This is sulfurtransferase complex subunit TusB from Aliagarivorans, shown as a sequence that may be one domain of the protein, with a 91-residue minibinder designed against it.

Target sequence: MLHILRHGAGSQQFAECLSALSGDDLLLLIEDGVYASNGFNEQISELDQQQRLYVLSADLDARGLKNGIGQCLDFAGWVRLLESTPSNLTW

Starting binder, the first template: SNLEELRFLLGMVAILIAMGMSAREARKEALRLARKEGVKLTKKKKKVVNKYAKKAAKKKISFDDAQDDVRKEADSYRDYIADDDDDDDDN

Modelled complex:
Amino acid sequence: MLHILRHGAGSQQFAECLSALSGDDLLLLIEDGVYASNGFNEQISELDQQQRLYVLSADLDARGLKNGIGQCLDFAGWVRLLESTPSNLTW
Amino acid sequence: SNLEELRFLLGMVAILIAMGMSAREARKEALRLARKEGVKLTKKKKKVVNKYAKKAAKKKISFDDAQDDVRKEADSYRDYIADDDDDDDDN
Repeated sequence: MLHILRHGAGSQQFAECLSALSGDDLLLLIEDGVYASNGFNEQISELDQQQRLYVLSADLDARGLKNGIGQCLDFAGWVRLLESTPSNLTW
Repeated sequence: SNLEELRFLLGMVAILIAMGMSAREARKEALRLARKEGVKLTKKKKKVVNKYAKKAAKKKISFDDAQDDVRKEADSYRDYIADDDDDDDDN
């Protein structure tokens, strides 16, 4: 399953999303969620070490953020990620 | 395959609509990104993209609905797109 997270650390949606992740689920950070790629969250860092973390580059650029952890995707990469996963859920 | 390329194009449209773009903006941006990715933009594919952009915008498609909606929409054009070999619209 692909989880798409639009909210940063400290939000209820962030906490609920991370609690819902299972062993093979992938996480894509978009909108304000991209701040977590530049933050200090242990679970997010573990996902990146497992190559399960993705970040939308357009939202990093829009917020003036440098690349942090996670694999950066453009919109085409997002579409391909959706095509490769059986289901998705947005937070 | 032609169906896979169509699904990719419609996926681009759906995501852009869900982000808040108008049908016209989403169509233009999806075609631009698809060309950058090397997708062959035939007359048939462009017609389907235009129709879907209008449909997705009218029903205000969300991220959660996008994946299933795109699969269903692309499948409805399966026979129409199956032998698409119109290459008169390269650039």

Every structure and every effect on binding below is computed by a prediction model, not measured, and real binding may differ.

## Position 64: asparagine

How does the D to N mutation at position 64, in the binder's helix 4, change binding to the target?

It is predicted to leave binding about as it is, so the template stays unchanged. In the template, D64 hydrogen-bonds to the target's T90, a strand residue, including its backbone. N64 keeps both contacts. The mutation removes a negative charge but stays polar and similar in size, which probably explains why so little changes.

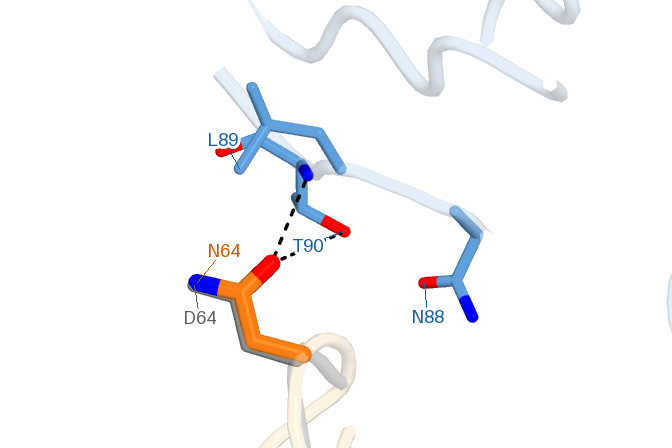
D to N at position 64, with the old side chain in gray, the new one in orange and target residues N88, L89 and T90 in blue. Here and below, any dashes link polar atoms that lie close in one sampled model; the discussion ignores those that don't recur across predictions.

## Position 16: tryptophan

Which better describes the candidate with L to W at position 16, in helix 1: a stronger binder than the template, or a weaker one?

A weaker one, by prediction, and the template is kept. L16 packs against F75 on a helix of the target. The model cannot place W16 with confidence, so no replacement contact can be relied on. The likely problem is size: tryptophan is much bulkier than leucine.

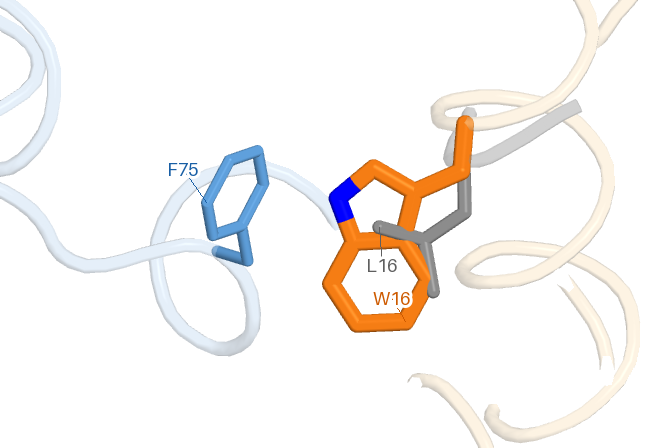
L to W at position 16, shown with target residue F75.

## Position 8: methionine

Is it correct to say that F to M at position 8, in helix 1, outperforms the template in binding the target?

Incorrect; predicted performance is on par, and the template keeps F8. Both side chains pack against A76, V79 and R80 on the target's helix. The candidate loses a hydrogen bond from the binder's backbone at position 8 to the target's E83, and the binder's M12 loses its packing on V79. One apolar side chain replaces another here, which may be why the cost is small.

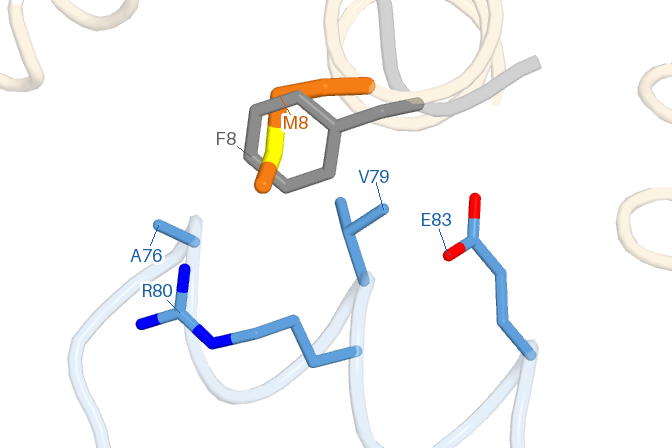
F to M at position 8, shown with target residues A76, V79, R80 and E83.

## Position 63: valine

Is binding gained or reduced with F to V at position 63, in helix 4?

Gained, according to the prediction, and V63 enters the template. The contacts do not explain it. F63 packs on the target's R6, I30, W78 and T90, while the smaller V63 keeps only W78. The binder's I15 also loses its contact with V79. A slimmer side chain may relieve crowding, but nothing in the contacts confirms that.

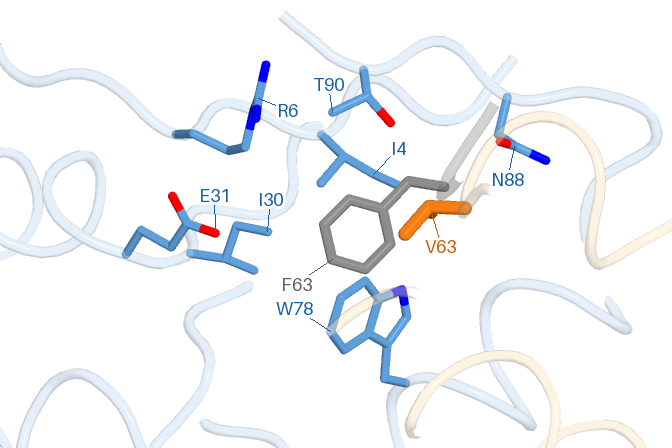
F to V at position 63, shown with target residues I4, R6, I30, E31, W78, N88 and T90.

## Position 67: tryptophan

How does Q to W at position 67, one helical turn beyond V63, change binding to the target?

It boosts predicted binding by a large margin, and W67 joins the template. Q67's side chain hydrogen-bonds to the target's backbone at L82 and T85. W67 gives that up and packs on V79, L82 and E83 instead. Other binder residues gain contacts too: M19 with I30, V63 with T90, and K36 through a salt bridge with D74. A broad aromatic surface probably suits the apolar V79 and L82 better than a polar side chain does.

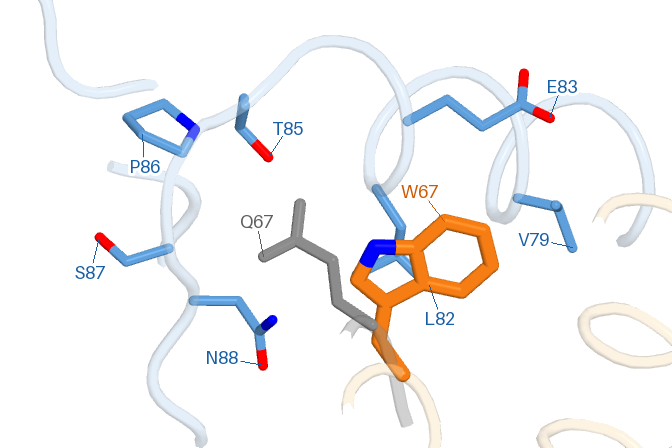
Q to W at position 67, shown with target residues V79, L82, E83, T85, P86, S87 and N88.

## Position 12: tryptophan

Is the candidate with M to W at position 12, in helix 1, a stronger binder than the template, or a weaker one?

A far weaker one, the model predicts, so M12 stays. M12 packs against A76 and V79 on the target's helix. W12 has no placement the model can trust, and that packing can no longer be counted on. Tryptophan is apolar like methionine, so its extra bulk is the likelier fault.

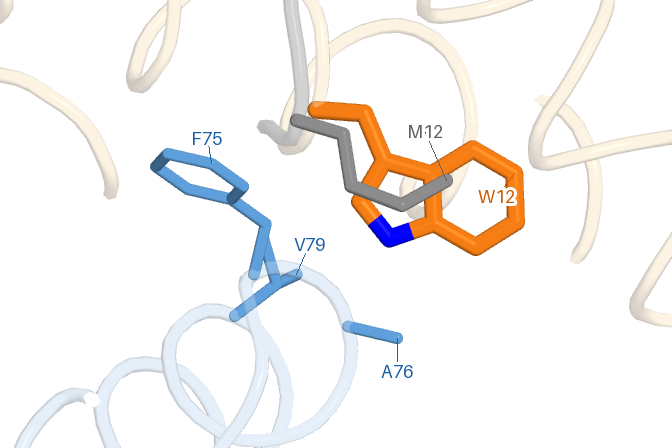
M to W at position 12, shown with target residues F75, A76 and V79.

## Position 36: asparagine

Would it be correct to say that K to N at position 36, in helix 2, outperforms the template?

Incorrect; it is predicted to underperform badly, and K36 is retained. K36 forms a salt bridge with D74, an acidic residue in a target loop. N36 makes no lasting contact with the target, and the binder's V63 loses its packing on T90. Asparagine is polar but uncharged, so it cannot replace the salt bridge, which probably accounts for part of the loss.

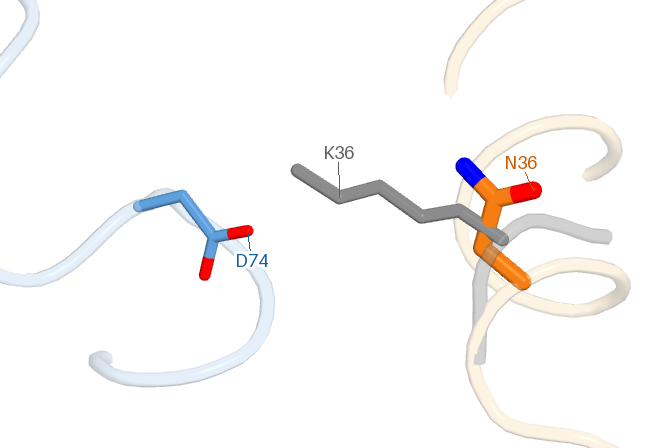
K to N at position 36, shown with target residue D74.

## Position 19: glutamine

Is binding gained or reduced with M to Q at position 19, in helix 1?

Reduced, and by a wide margin in the prediction; the template keeps M19. M19 packs on the target's I30, F75 and W78. Q19 still reaches F75 and W78 but loses I30, a loop residue. Glutamine is similar in length to methionine but polar, so it is probably a poorer partner for these apolar neighbors.

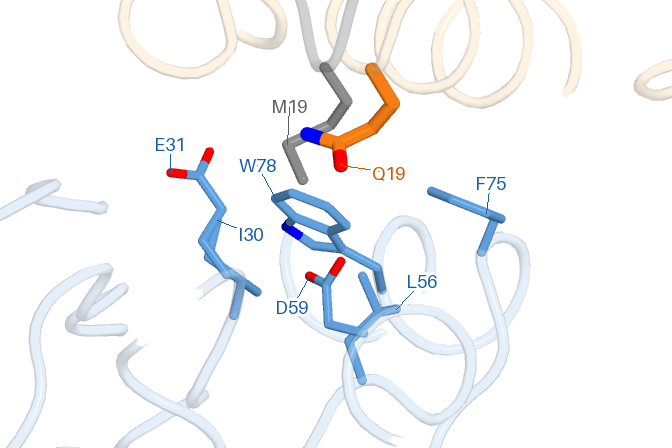
M to Q at position 19, shown with target residues I30, E31, L56, D59, F75 and W78.

## Position 36: glycine

What does K to G at position 36 do to binding?

It strongly erodes predicted binding, and K36 stays in the template. Glycine has no side chain to offer, so the salt bridge with the target's D74 disappears and nothing steady replaces it. The binder's M19 also loses its packing on I30. As with asparagine here, the missing positive charge is a likely cause.

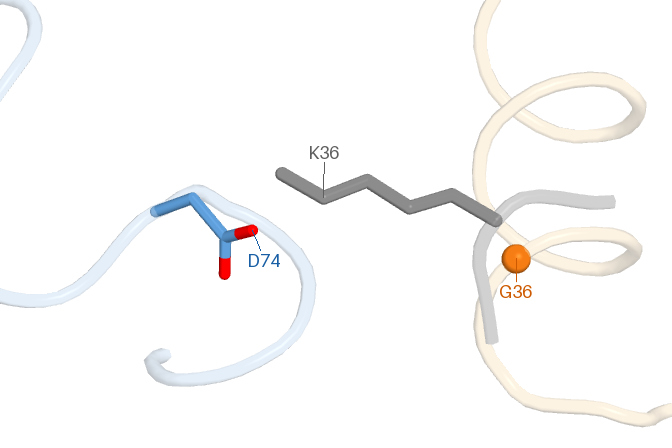
K to G at position 36, shown with target residue D74.

## Position 67: aspartate

Which is the candidate with W to D at position 67: a stronger binder than the template, or a weaker one?

A much weaker one, by prediction, so W67 is kept. W67 packs on the target's V79, L82 and E83. D67 only grazes L82 and N88. Aspartate is small and charged, so it probably cannot replace the apolar surface that tryptophan supplies.

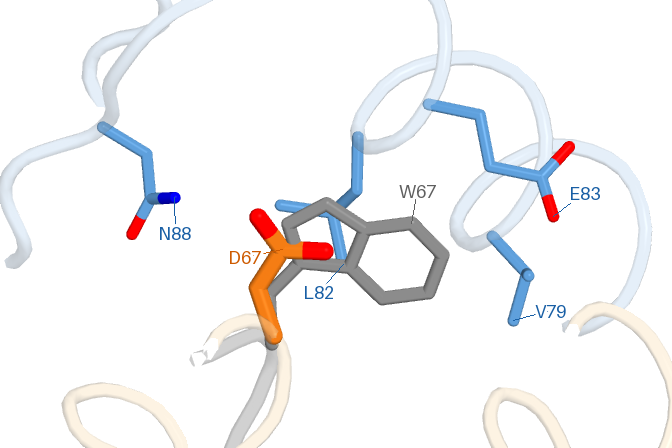
W to D at position 67, shown with target residues V79, L82, E83 and N88.

## Positions 36 and 63 together

Do K to F at position 36 and V to K at position 63, made together, outperform the template?

No; the pair is predicted to underperform severely, and neither mutation is carried forward. K36 brings its salt bridge with the target's D74, and V63 packs on I4, W78 and T90. The model places neither new side chain confidently. Phenylalanine cannot form that salt bridge, which fits the earlier losses at position 36, but how much the lysine at 63 contributes cannot be separated.

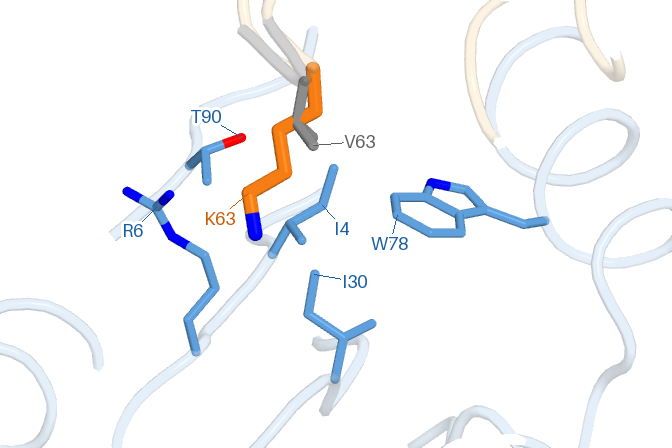
V to K at position 63, laid onto the earlier design's pose, with target residues I4, R6, I30, W78 and T90.

## Position 15: valine

Is binding gained or reduced with I to V at position 15, in helix 1?

Reduced, with a large predicted loss; the template keeps I15. I15 packs on F75, W78 and V79 along the target's helix. V15 holds W78 and V79 but no longer packs on F75. Valine is one carbon smaller than isoleucine, and that shorter reach is a plausible reason.

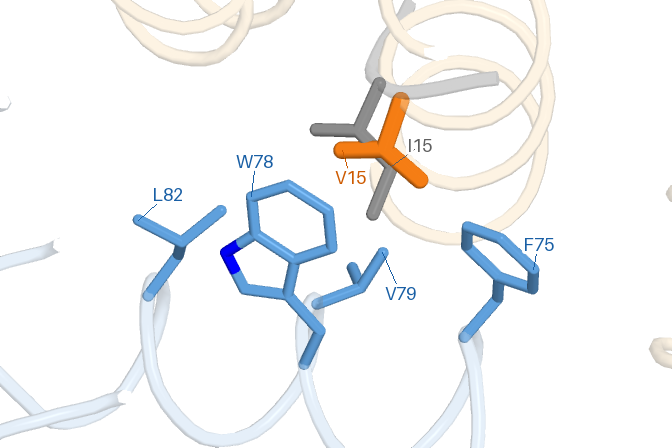
I to V at position 15, shown with target residues F75, W78, V79 and L82.

## Position 16: methionine

How does L to M at position 16 change binding to the target?

It boosts predicted binding, and M16 enters the template. The contacts do not show why: L16 packs on the target's F75, and so does M16. Methionine is apolar and far less bulky than the tryptophan that fared poorly here, so it is at least a compatible replacement.

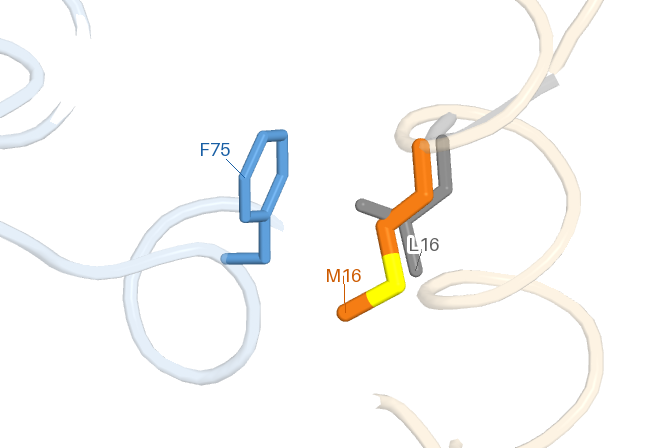
L to M at position 16, shown with target residue F75.

## Position 11: alanine

Is the candidate with G to A at position 11, in helix 1, a stronger binder than the template, or a weaker one?

A far weaker one in the prediction, and G11 stays. G11 only skims the target's V79, whereas A11 packs on it. That local gain comes with a loss: the binder's W67 no longer packs on V79. Even alanine's small side chain may take up room that the interface needs.

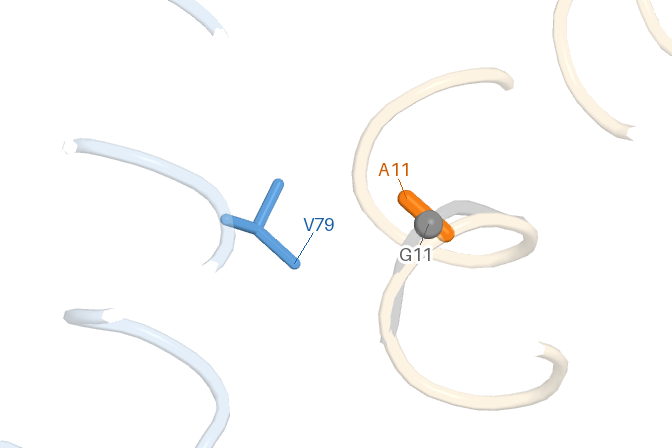
G to A at position 11, shown with target residue V79.

## Positions 63 and 67 together

Is it correct to say that V to E at position 63 plus W to T at position 67 outperforms the template?

Incorrect; the pair is predicted to fall far behind, and the template keeps V63 and W67. V63 packs on the target's W78 and T90; E63 keeps W78 but sits near E31, which carries the same negative charge. W67 packs on V79, L82 and E83; T67 merely brushes L82 and N88. Both changes look unfavorable, though their shares of the loss cannot be told apart.

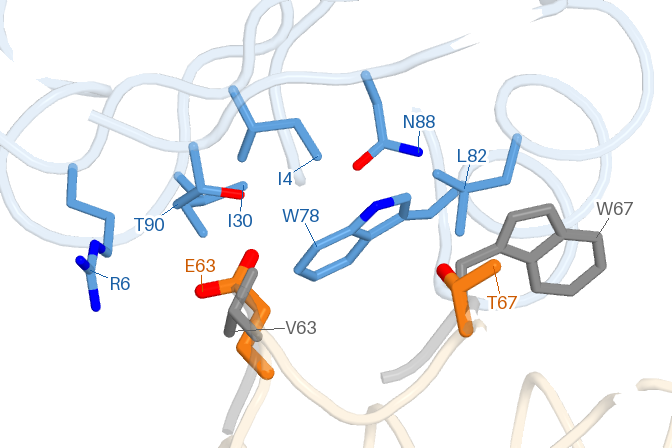
V to E at position 63 and W to T at position 67, shown with target residues I4, R6, I30, W78, L82, N88 and T90.

## Positions 15 and 64 together

Is binding gained or reduced with I to L at position 15 and D to Q at position 64?

Gained, by prediction, and both mutations join the template. I15 packs on the target's F75 and W78; L15 keeps both and adds L82. D64 has only slight contact with R6 and T90, while Q64 packs on L89 and T90 and its side chain hydrogen-bonds to T90's backbone. Both sets of contacts improve, but the gain cannot be assigned to either mutation alone.

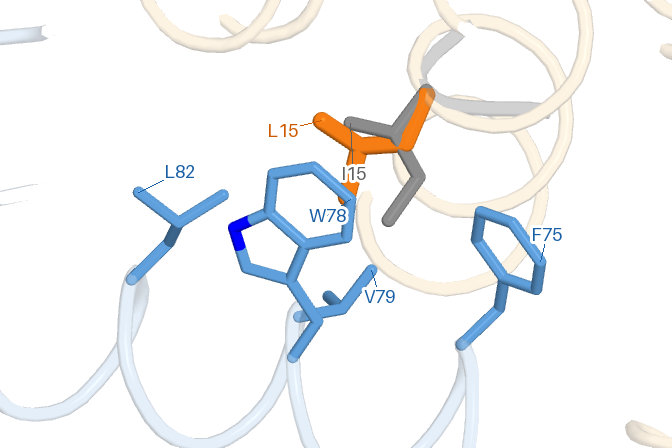
I to L at position 15, shown with target residues F75, W78, V79 and L82.

## Position 12: arginine

How does M to R at position 12 change binding to the target?

It greatly erodes predicted binding, so M12 remains. M12 packs on the target's F75, A76 and V79. R12 cannot be placed with confidence. Arginine is both larger than methionine and charged, a likely mismatch for this apolar patch.

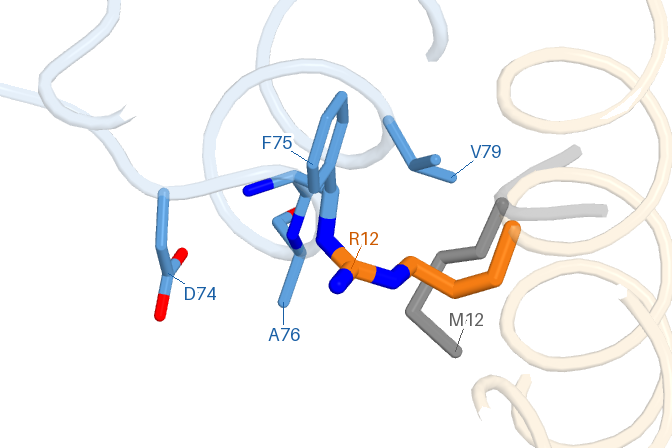
M to R at position 12, shown with target residues D74, F75, A76 and V79.

## The best design and what this target wants

Which design leads at the end? It is the template carrying V63, W67, M16, L15 and Q64, predicted to bind far better than the starting design.

Final binder: SNLEELRFLLGMVALMIAMGMSAREARKEALRLARKEGVKLTKKKKKVVNKYAKKAAKKKISVQDAWDDVRKEADSYRDYIADDDDDDDDN

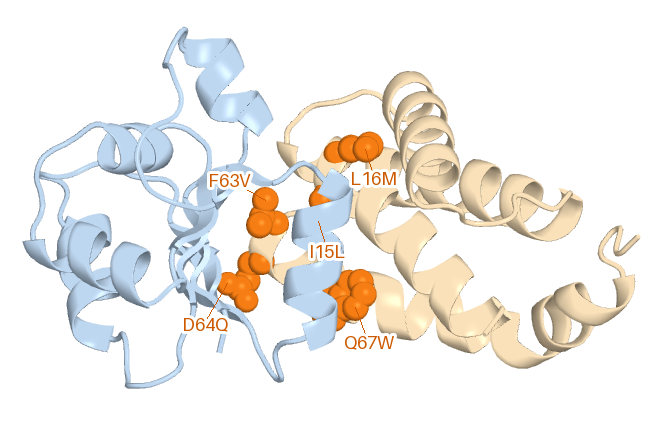
The whole final complex, with the target in pale blue, the binder in pale orange and the side chains that differ from the start as orange spheres.

What do the predictions favor in a binder for this target? Mostly, an apolar face on helix 1 set against the target's helix around F75, A76, W78, V79 and L82. Methionine suits positions 12, 16 and 19, and position 15 favors leucine or isoleucine over the shorter valine. Position 8 accepts phenylalanine or methionine about equally. Tryptophan at 12 or 16, polar glutamine at 19 and charged arginine at 12 are all best avoided, and position 11 should stay glycine.

On helix 4, position 67 favors tryptophan over every smaller, more polar residue tried. Position 63 favors valine over phenylalanine; lysine and glutamate look doubtful there, but each was tried only alongside another mutation. Position 64 suits a polar side chain that can hydrogen-bond to T90. Aspartate and asparagine perform alike, and glutamine's own benefit is unproven because it arrived with L15.

On helix 2, lysine at 36 should stay to face D74, since each replacement brought a large predicted loss, one of them in a pair. E37, never varied, forms a salt bridge with the target's R80 in the final model, so keeping it is a reasonable default.